# Shaping a minibinder for a sugar-phosphate isomerase

The target is an RpiB/LacA/LacB family sugar-phosphate isomerase from the Pseudomonas syringae group: MGHPVTDFGTHSTAPVLYPDIALAVATAINAGQQRLGILVCGTGIGMAISANKVLGIRAAQAHDTYSAERARKSNDAQILSIGARVIGVELAKSIVKSFLESEFEAARSGAKVDRISAIERDGHQ

The starting design is a minibinder of 75 residues: DELDKIIDKLVEKAFEQVLNDEKLLKYNDDDAAAIMYDPKTKKLTLLWNGKGKGKPTIILIISDGGIEFEEEEED

Predicted complex (target, then binder):
């Protein structure tokens, strides 16, 4: 069986809380180790908030396929956040596929995303 | 295709980890799961916070070289 396995766990004995999961995903994306992430918790709210604290990361909570599509196409979101207690698993599958299959429309939306990045940058001066 | 079916399974597993249906009927926001995807390598990784204790558990890694599994250690 012996197959290589990527371990994102830590050597720490501290509890792993949902913001730590969001941070791990965001960090992997910033490091170029992964391109896209899907976060799942009860509502998806806290994980979206947590991921958005990481510089360079745009996370979107979406509970419909149109919002998931536009998160990629309009907002260049790298992370989708969903709530397992908000929607059923079958809708979640459709939302995730919509997110993963959509690509950023830079010509149409690039200037607006640049403005989001500028707001982030100015807030960290 | 096969990638779509694998993504569906990962979403199902993530929901199972978060909902913990066997144990709770009430709201519980301690548990979280995540799926990461790199479309260049087709690498998918599923992880969860292990009930808020210790390190996240890696359950499934899928890459261009094939499907790789790690059995979750259970008490």
């Amino acid at each position: 069986m012996g197959h290589p396995v990527t371990d994102f766990g830590t050597h720490s004995t501290a509890p792993v809380l949902y913001p730590d999961i969001a941070l791990a995903v965001a960090t992997a994306i910033n490091a170029g180790q992964q391109r896209l992430g899907i976060l799942v918790c009860g509502t998806g709210i806290g994980m979206a908030i947590s991921a958005n604290k990481v510089l360079g990361i745009r996370a979107a909570q979406a509970h419909d396929t149109y919002s998931a599509e536009r998160a990629r196409k309009s907002n260049d979101a790298q992370i989708l956040s969903i709530g397992a207690r908000v929607i059923g698993v079958e809708l979640a599958k459709s939302i995730v596929k919509s997110f993963l299959e959509s690509e950023f429309e830079a010509a149409r939306s690039g200037a607006k995303v640049d403005r989001i990045s500028a707001i982030e940058r100015d807030g960290h001066q | 295709d096969e990638l779509d079916k694998i993504i569906d399974k990962l979403v199902e597993k993530a929901f199972e980890q978060v909902l913990n249906d066997e144990k709770l009927l009430k709201y519980n926001d301690d548990d979280a799961a995540a799926i990461m995807y790199d479309p260049k390598t087709k690498k998918l990784t599923l992880l969860w916070n292990g009930k808020g204790k210790g390190k996240p558990t890696i359950i499934l890694i899928i890459s261009d070289g094939g499907i790789e599994f790690e059995e979750e250690e259970e008490d």

All structures and outcomes here are computed predictions, and none comes from an assay.

The binder's first strand pairs, backbone to backbone, with the target strand running from R35 to V40. On one side, its first helix covers a nonpolar patch around target V40, A84 and V96, bordered by target K93 and K97. On the other, its loops approach target V16, Y18 and I21. Below, residues belong to the binder unless marked as the target's. Each mutant is made from the current lead, the best design so far.

## The first helix and the paired strand

In the first mutant, A14Q/L19T/I35Q, the original residues touch target V40, A84 and I38, respectively. Our calculations indicate that these replacements strongly disfavor complex formation. No reliable pose emerges. Polar glutamines may suit this nonpolar surface poorly, but the individual effects cannot be separated.

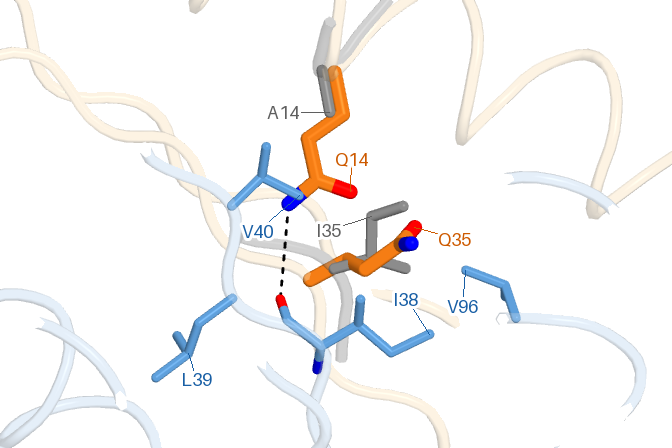
I35Q and A14Q beside target I38, L39, V40 and V96, with old side chains gray, new ones orange and target residues blue. Here and below, any dashes link polar atoms that lie close in one sampled model; some don't hold up in repeat predictions, and the text doesn't count them.

Y27L/Y37R/D38T replaces Y27, which lies against target R85, and two strand residues along target Q34 to L36, of which Y37 also reaches target L100. Relative to the current lead, the mutant is predicted to disfavor the complex. It cannot be placed with confidence, so contacts offer no explanation.

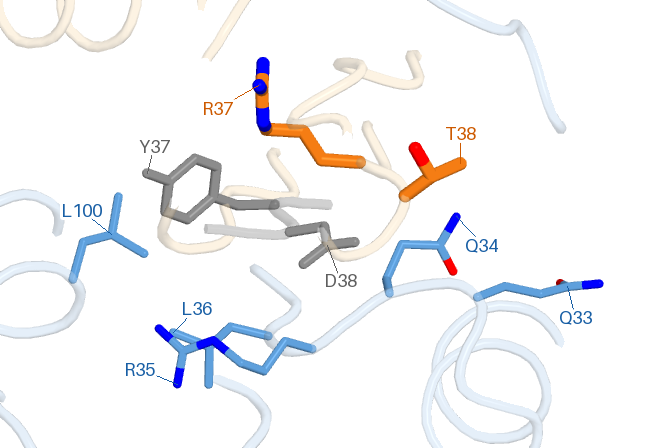
Y37R and D38T near target Q33 to L36 and L100.

L19A shortens a helix side chain resting on target A84. The predicted affinity is essentially unaltered, and the starting design remains the lead. Alanine still reaches target A84, suggesting that the rest of the leucine adds little.

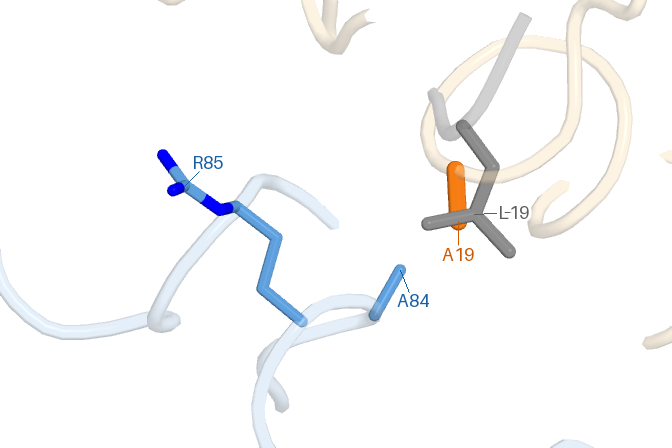
L19A beside target A84 and R85.

M36L/Y37V/D38N changes the strand where M36 meets target F8, V25 and Q34, Y37 meets target L100, and D38 meets target Q34 and R35. Our calculations indicate that it favors complex formation, and it becomes the current lead. L36 additionally reaches target A28, while V37 keeps the pairing with target R35 and L36. Leucine may fit more closely, and β-branched valine generally suits strands, though no single replacement can be credited.

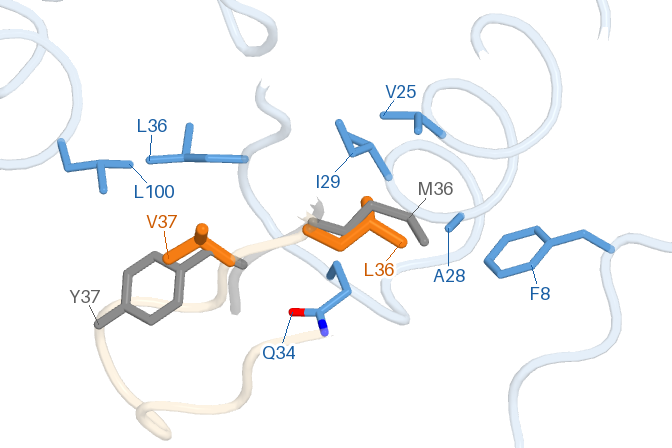
M36L and Y37V among target F8, V25, A28, Q34, L36 and L100.

## The loops and neighboring contacts

G50D alters a loop residue with no persistent target contact. Relative to the current lead, it is predicted to favor the complex, and it is carried forward. D50 makes no lasting contact either, and L47 leaves target I21. The contacts do not explain the gain, although replacing a flexible glycine might steady the loop.

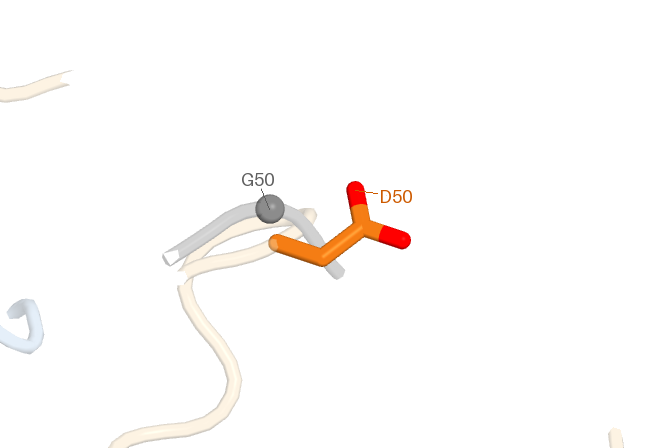
G50D, with no target residue close enough to draw.

V18R/L36A/P56G replaces V18, against target V40, C41 and A84; L36, against target V25, A28 and Q34; and P56, against target V16 and I21. The predicted affinity is compromised. R18 only grazes target A84, A36 retains just target Q34, and G56 loses the proline's partners. Reduced nonpolar packing is the likely cause.

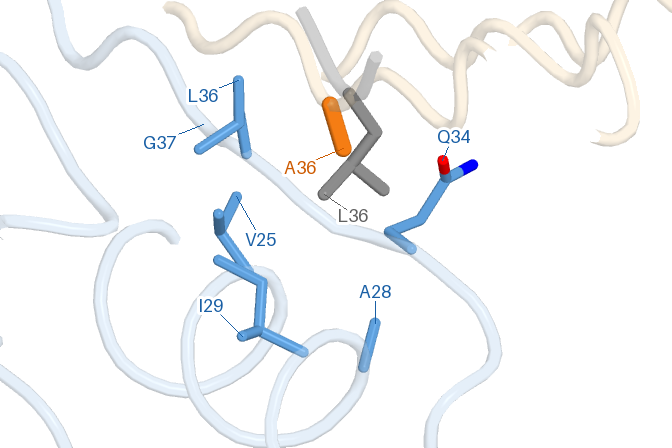
L36A near target V25, A28, I29 and Q34.

In L19K/A34S/E70D, the original L19 touches target A84, A34 skims target I21, V25, I38 and L39, and E70 has no regular partner. Our calculations indicate that the mutant strongly disfavors association. K19 still touches target A84 and S34 meets target L39, but the salt bridge from D4 to target K97 disappears. A hydroxyl in the nonpolar surroundings of position 34 may be costly.

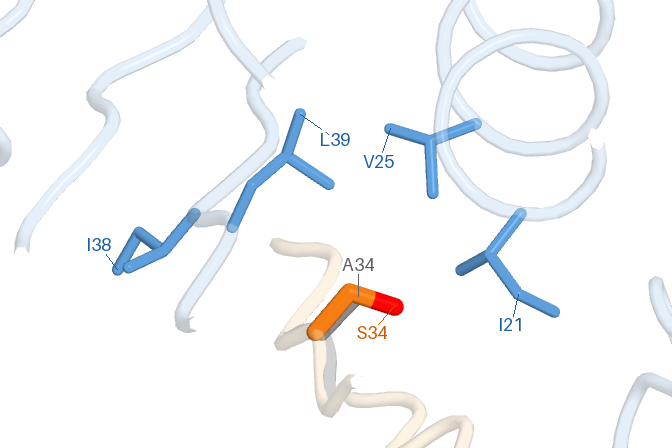
A34S among target I21, V25, I38 and L39.

I7V/G54L/E70T changes I7, which touches target L100, G54, which brushes target S12, A14 and V16, and the unengaged E70. Against the current lead, the modelled complex is less favorable. V7 keeps its contact and T70 grazes target H3, but L54 finds no partner. P56 leaves target V16 and I21, and A32 also leaves target I21, suggesting that the loops sit less well.

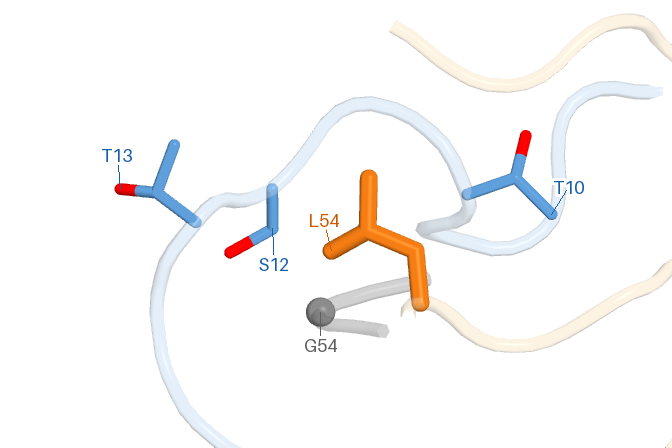
G54L near target T10, S12 and T13, with the old binder laid onto the new pose.

V18I/A32S/E70A alters V18, on target V40, C41 and A84, and A32, on target Y18, I21 and M47, along with E70. The predicted affinity is severely compromised. I18 preserves the valine's contacts and A70 stays free, whereas S32 retains only target M47. Serine may be too polar for this pocket, although its effect is not isolated.

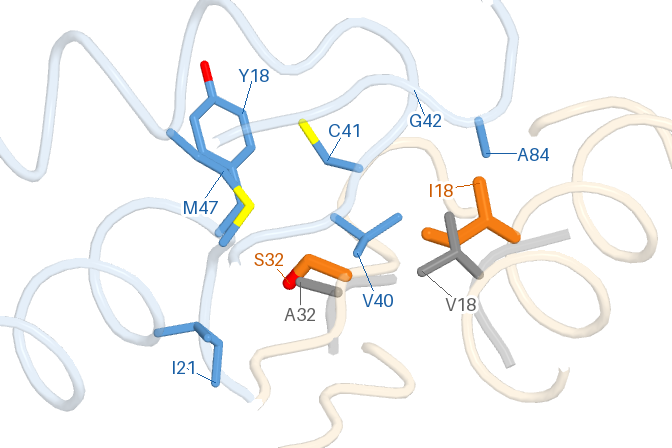
V18I and A32S among target Y18, I21, V40, C41, M47 and A84.

## The strand and its flanks

In D30W/V37S/P39D, the original D30 touches target L17, V37 touches target L100, and P39 touches target R35 and L36. Our calculations indicate that the mutant strongly disfavors complex formation. The pose shifts, W30 only brushes target Y18, and S37 keeps its backbone pairing but loses target L100. A new salt bridge from D39 to target R35 apparently cannot make up for the lost packing.

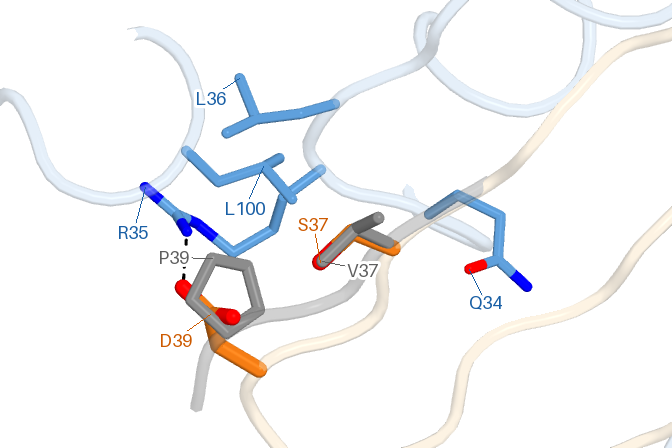
V37S and P39D beside target Q34, R35, L36 and L100.

A33S/L36N/V37A replaces A33, paired with target V40; L36, against target V25, A28 and Q34; and V37, paired with target R35 and L36. Relative to the current lead, the predicted complex is far less favorable. The binder adopts a different pose in which none of these positions holds a contact. Backbone pairing probably needs the support of suitable side chains.

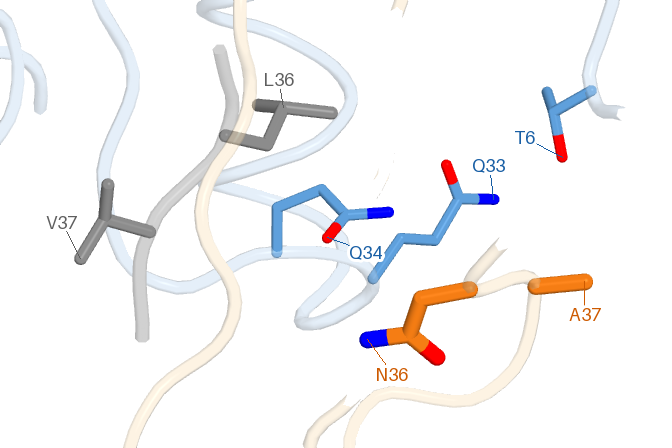
L36N and V37A near target T6, Q33 and Q34, with the old binder laid onto the new pose.

K55L changes a loop lysine that lightly touches target V16. The predicted affinity is compromised. Leucine settles against target V16, but P56 loses target V16 and I21, and A32 loses target I21. The new contact seems to come at the expense of more useful ones.

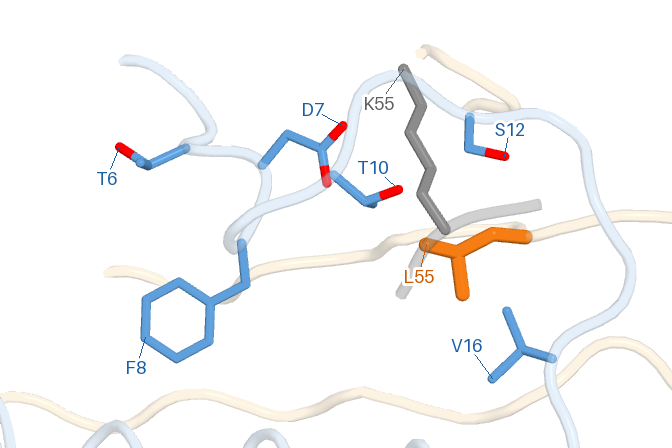
K55L near target T6, D7, F8, T10, S12 and V16.

D4W/E12D/E70L alters D4 and E12, which form salt bridges with target K97 and K93, respectively, and the free E70. Our calculations indicate a roughly neutral effect, so the lead stands. W4 lies against target K97, L100 and E101, D12 keeps its bridge, and L70 remains free. New packing may offset the lost charge pair.

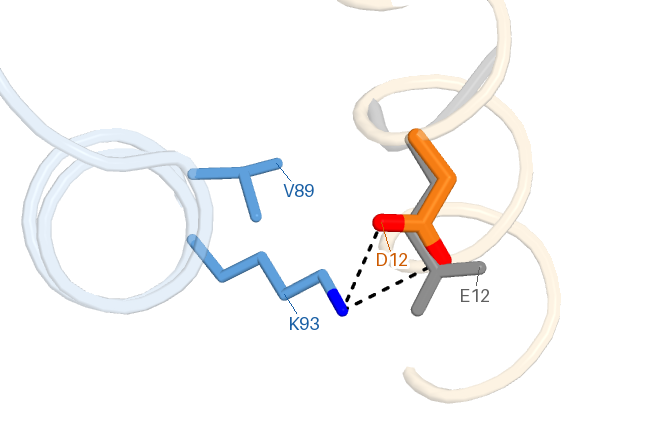
E12D beside target V89 and K93.

A32V/V37L/N49R enlarges A32, against target Y18, I21 and M47; V37, against target L100; and N49, which hydrogen-bonds to the backbone of target V16. Relative to the current lead, the mutant is predicted to disfavor association strongly. V32 adds target C41 and L37 keeps its partners, but the pose shifts and R49 loses both the hydrogen bond and contact with target I21. The larger side chains may not fit the original arrangement.

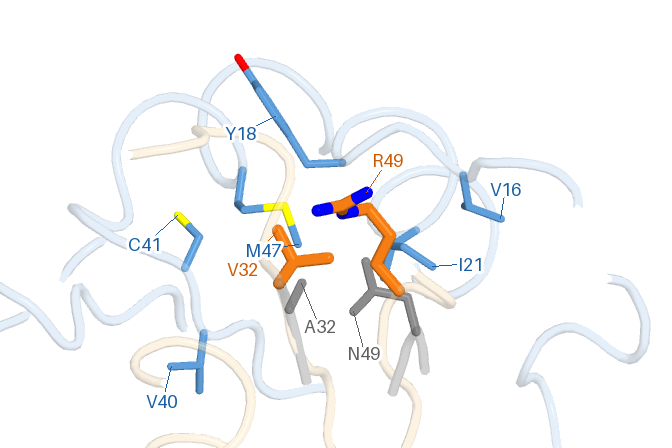
A32V and N49R among target V16, Y18, I21, C41 and M47.

## The rim and adjoining surfaces

D30Y replaces a loop aspartate lying against target L17. The expected affinity is compromised. Y30 instead meets target P15 and V16, and D29 gains a backbone bond to target Y18, while A32 loses target I21. The ring may draw the loop away from a better fit.

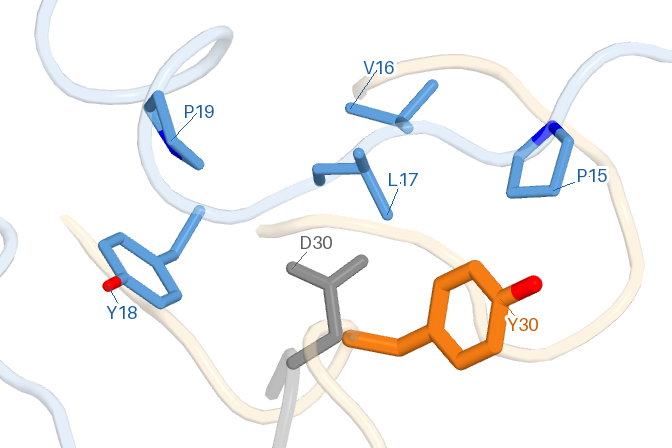
D30Y beside target P15 to P19.

In D8L/D30N/T45V, the original D8 touches target K93, D30 touches target L17, and T45 hydrogen-bonds to target Q34. Our calculations indicate that the mutant favors complex formation, and it becomes the current lead. L8 reaches target V96 as well as K93, while N30 disengages and V45 gives up the hydrogen bond. Extending the helix's nonpolar face is a plausible reason, though removing negative charge could also contribute.

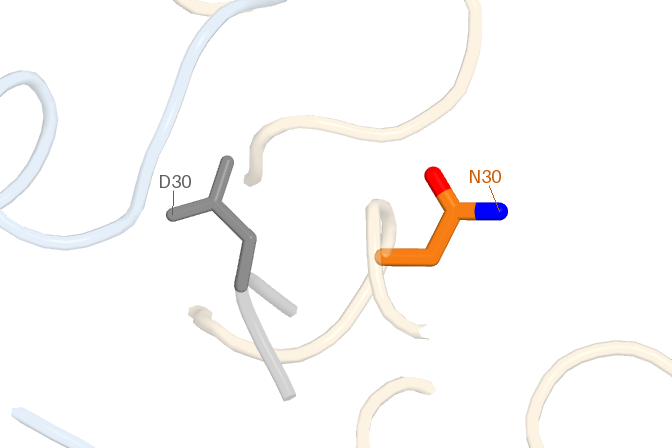
D30N, with the old binder laid onto the new pose and no target residue close enough to draw.

V37P/N38D/N49S changes residues that hydrogen-bond to the target: V37 to target R35 and L36, N38 to target Q34, and N49 to target V16. Relative to the current lead, the computed complex is much less favorable. All these bonds vanish, although each position still touches the target. Proline lacks a backbone amide hydrogen and probably interrupts the strand pairing.

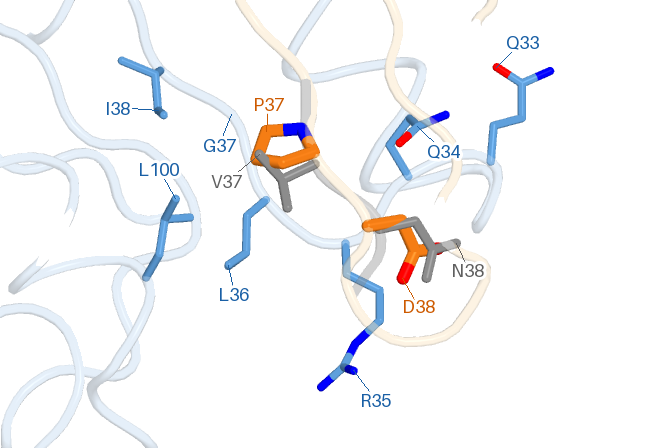
V37P and N38D along target Q33 to I38 and L100.

V18T/N38E/L44Y replaces V18, on target V40, C41 and A84, together with N38, bonded to target Q34, and L44, which grazes that same residue. The predicted affinity is compromised. T18 loses target V40, E38 hydrogen-bonds to the backbone of target R35, and Y44 has no lasting partner. Threonine resembles valine in shape, so its polarity may be part of the cost.

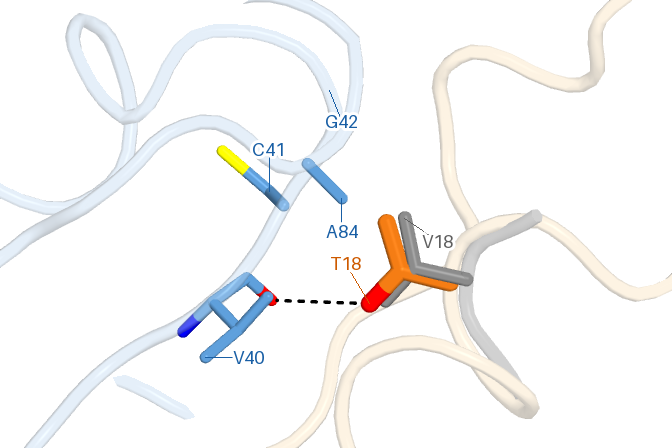
V18T beside target V40, C41, G42 and A84.

I67L alters a loop residue with no persistent target contact. Our calculations indicate that it is about neutral toward complex formation, and it is not retained. L67 is likewise unengaged, as might be expected of a conservative replacement outside the interface.

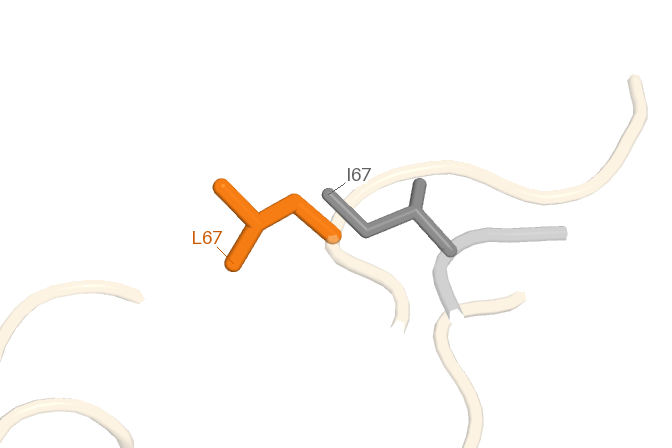
I67L, with no target residue close enough to draw.

## The interface as a whole

The best design carries D8L/D30N/M36L/Y37V/D38N/T45V/G50D. It is predicted to bind far better than the starting design, and its interface is modelled with confidence.

Its sequence is: DELDKIILKLVEKAFEQVLNDEKLLKYNDNDAAAILVNPKTKKLVLLWNDKGKGKPTIILIISDGGIEFEEEEED

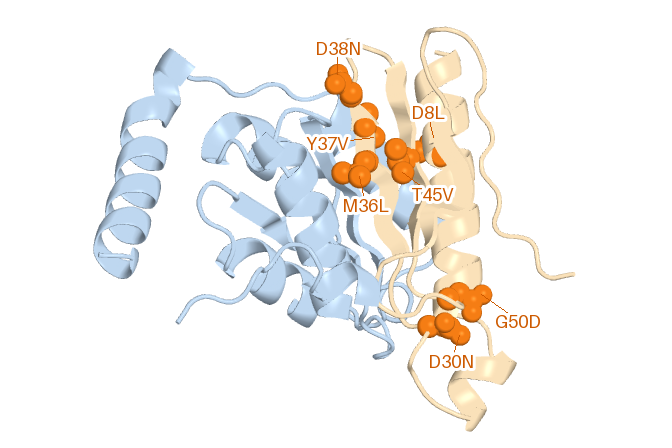
The final complex, with the target pale blue, the binder pale orange and side chains that differ from the start as orange spheres.

The predictions favor a binder strand whose positions 33, 35 and 37 pair with target V40, I38, L36 and R35. Nonpolar side chains appear to support it, with leucine at 36 facing target V25 and A28 and valine at 37, followed by N38 at target Q34. On the helix, they favor a nonpolar face of I7, L8, V11, A14, F15 and V18, although V11 and F15 are never varied. Positions 4, 12 and 19 tolerate some change.

In the loops, the favored arrangement has a small alanine at 32 against target Y18, I21 and M47, with N49 and P56 against target V16 and I21. Aspartate is preferred to glycine at 50, and lysine to leucine at 55.

The predictions argue against proline in the paired strand, polar side chains at 18, 32, 34 and 36, and bulky ones at 30 and 54, though most of this evidence comes from combined replacements. An added contact is not expected to help when it displaces the packing around target I21.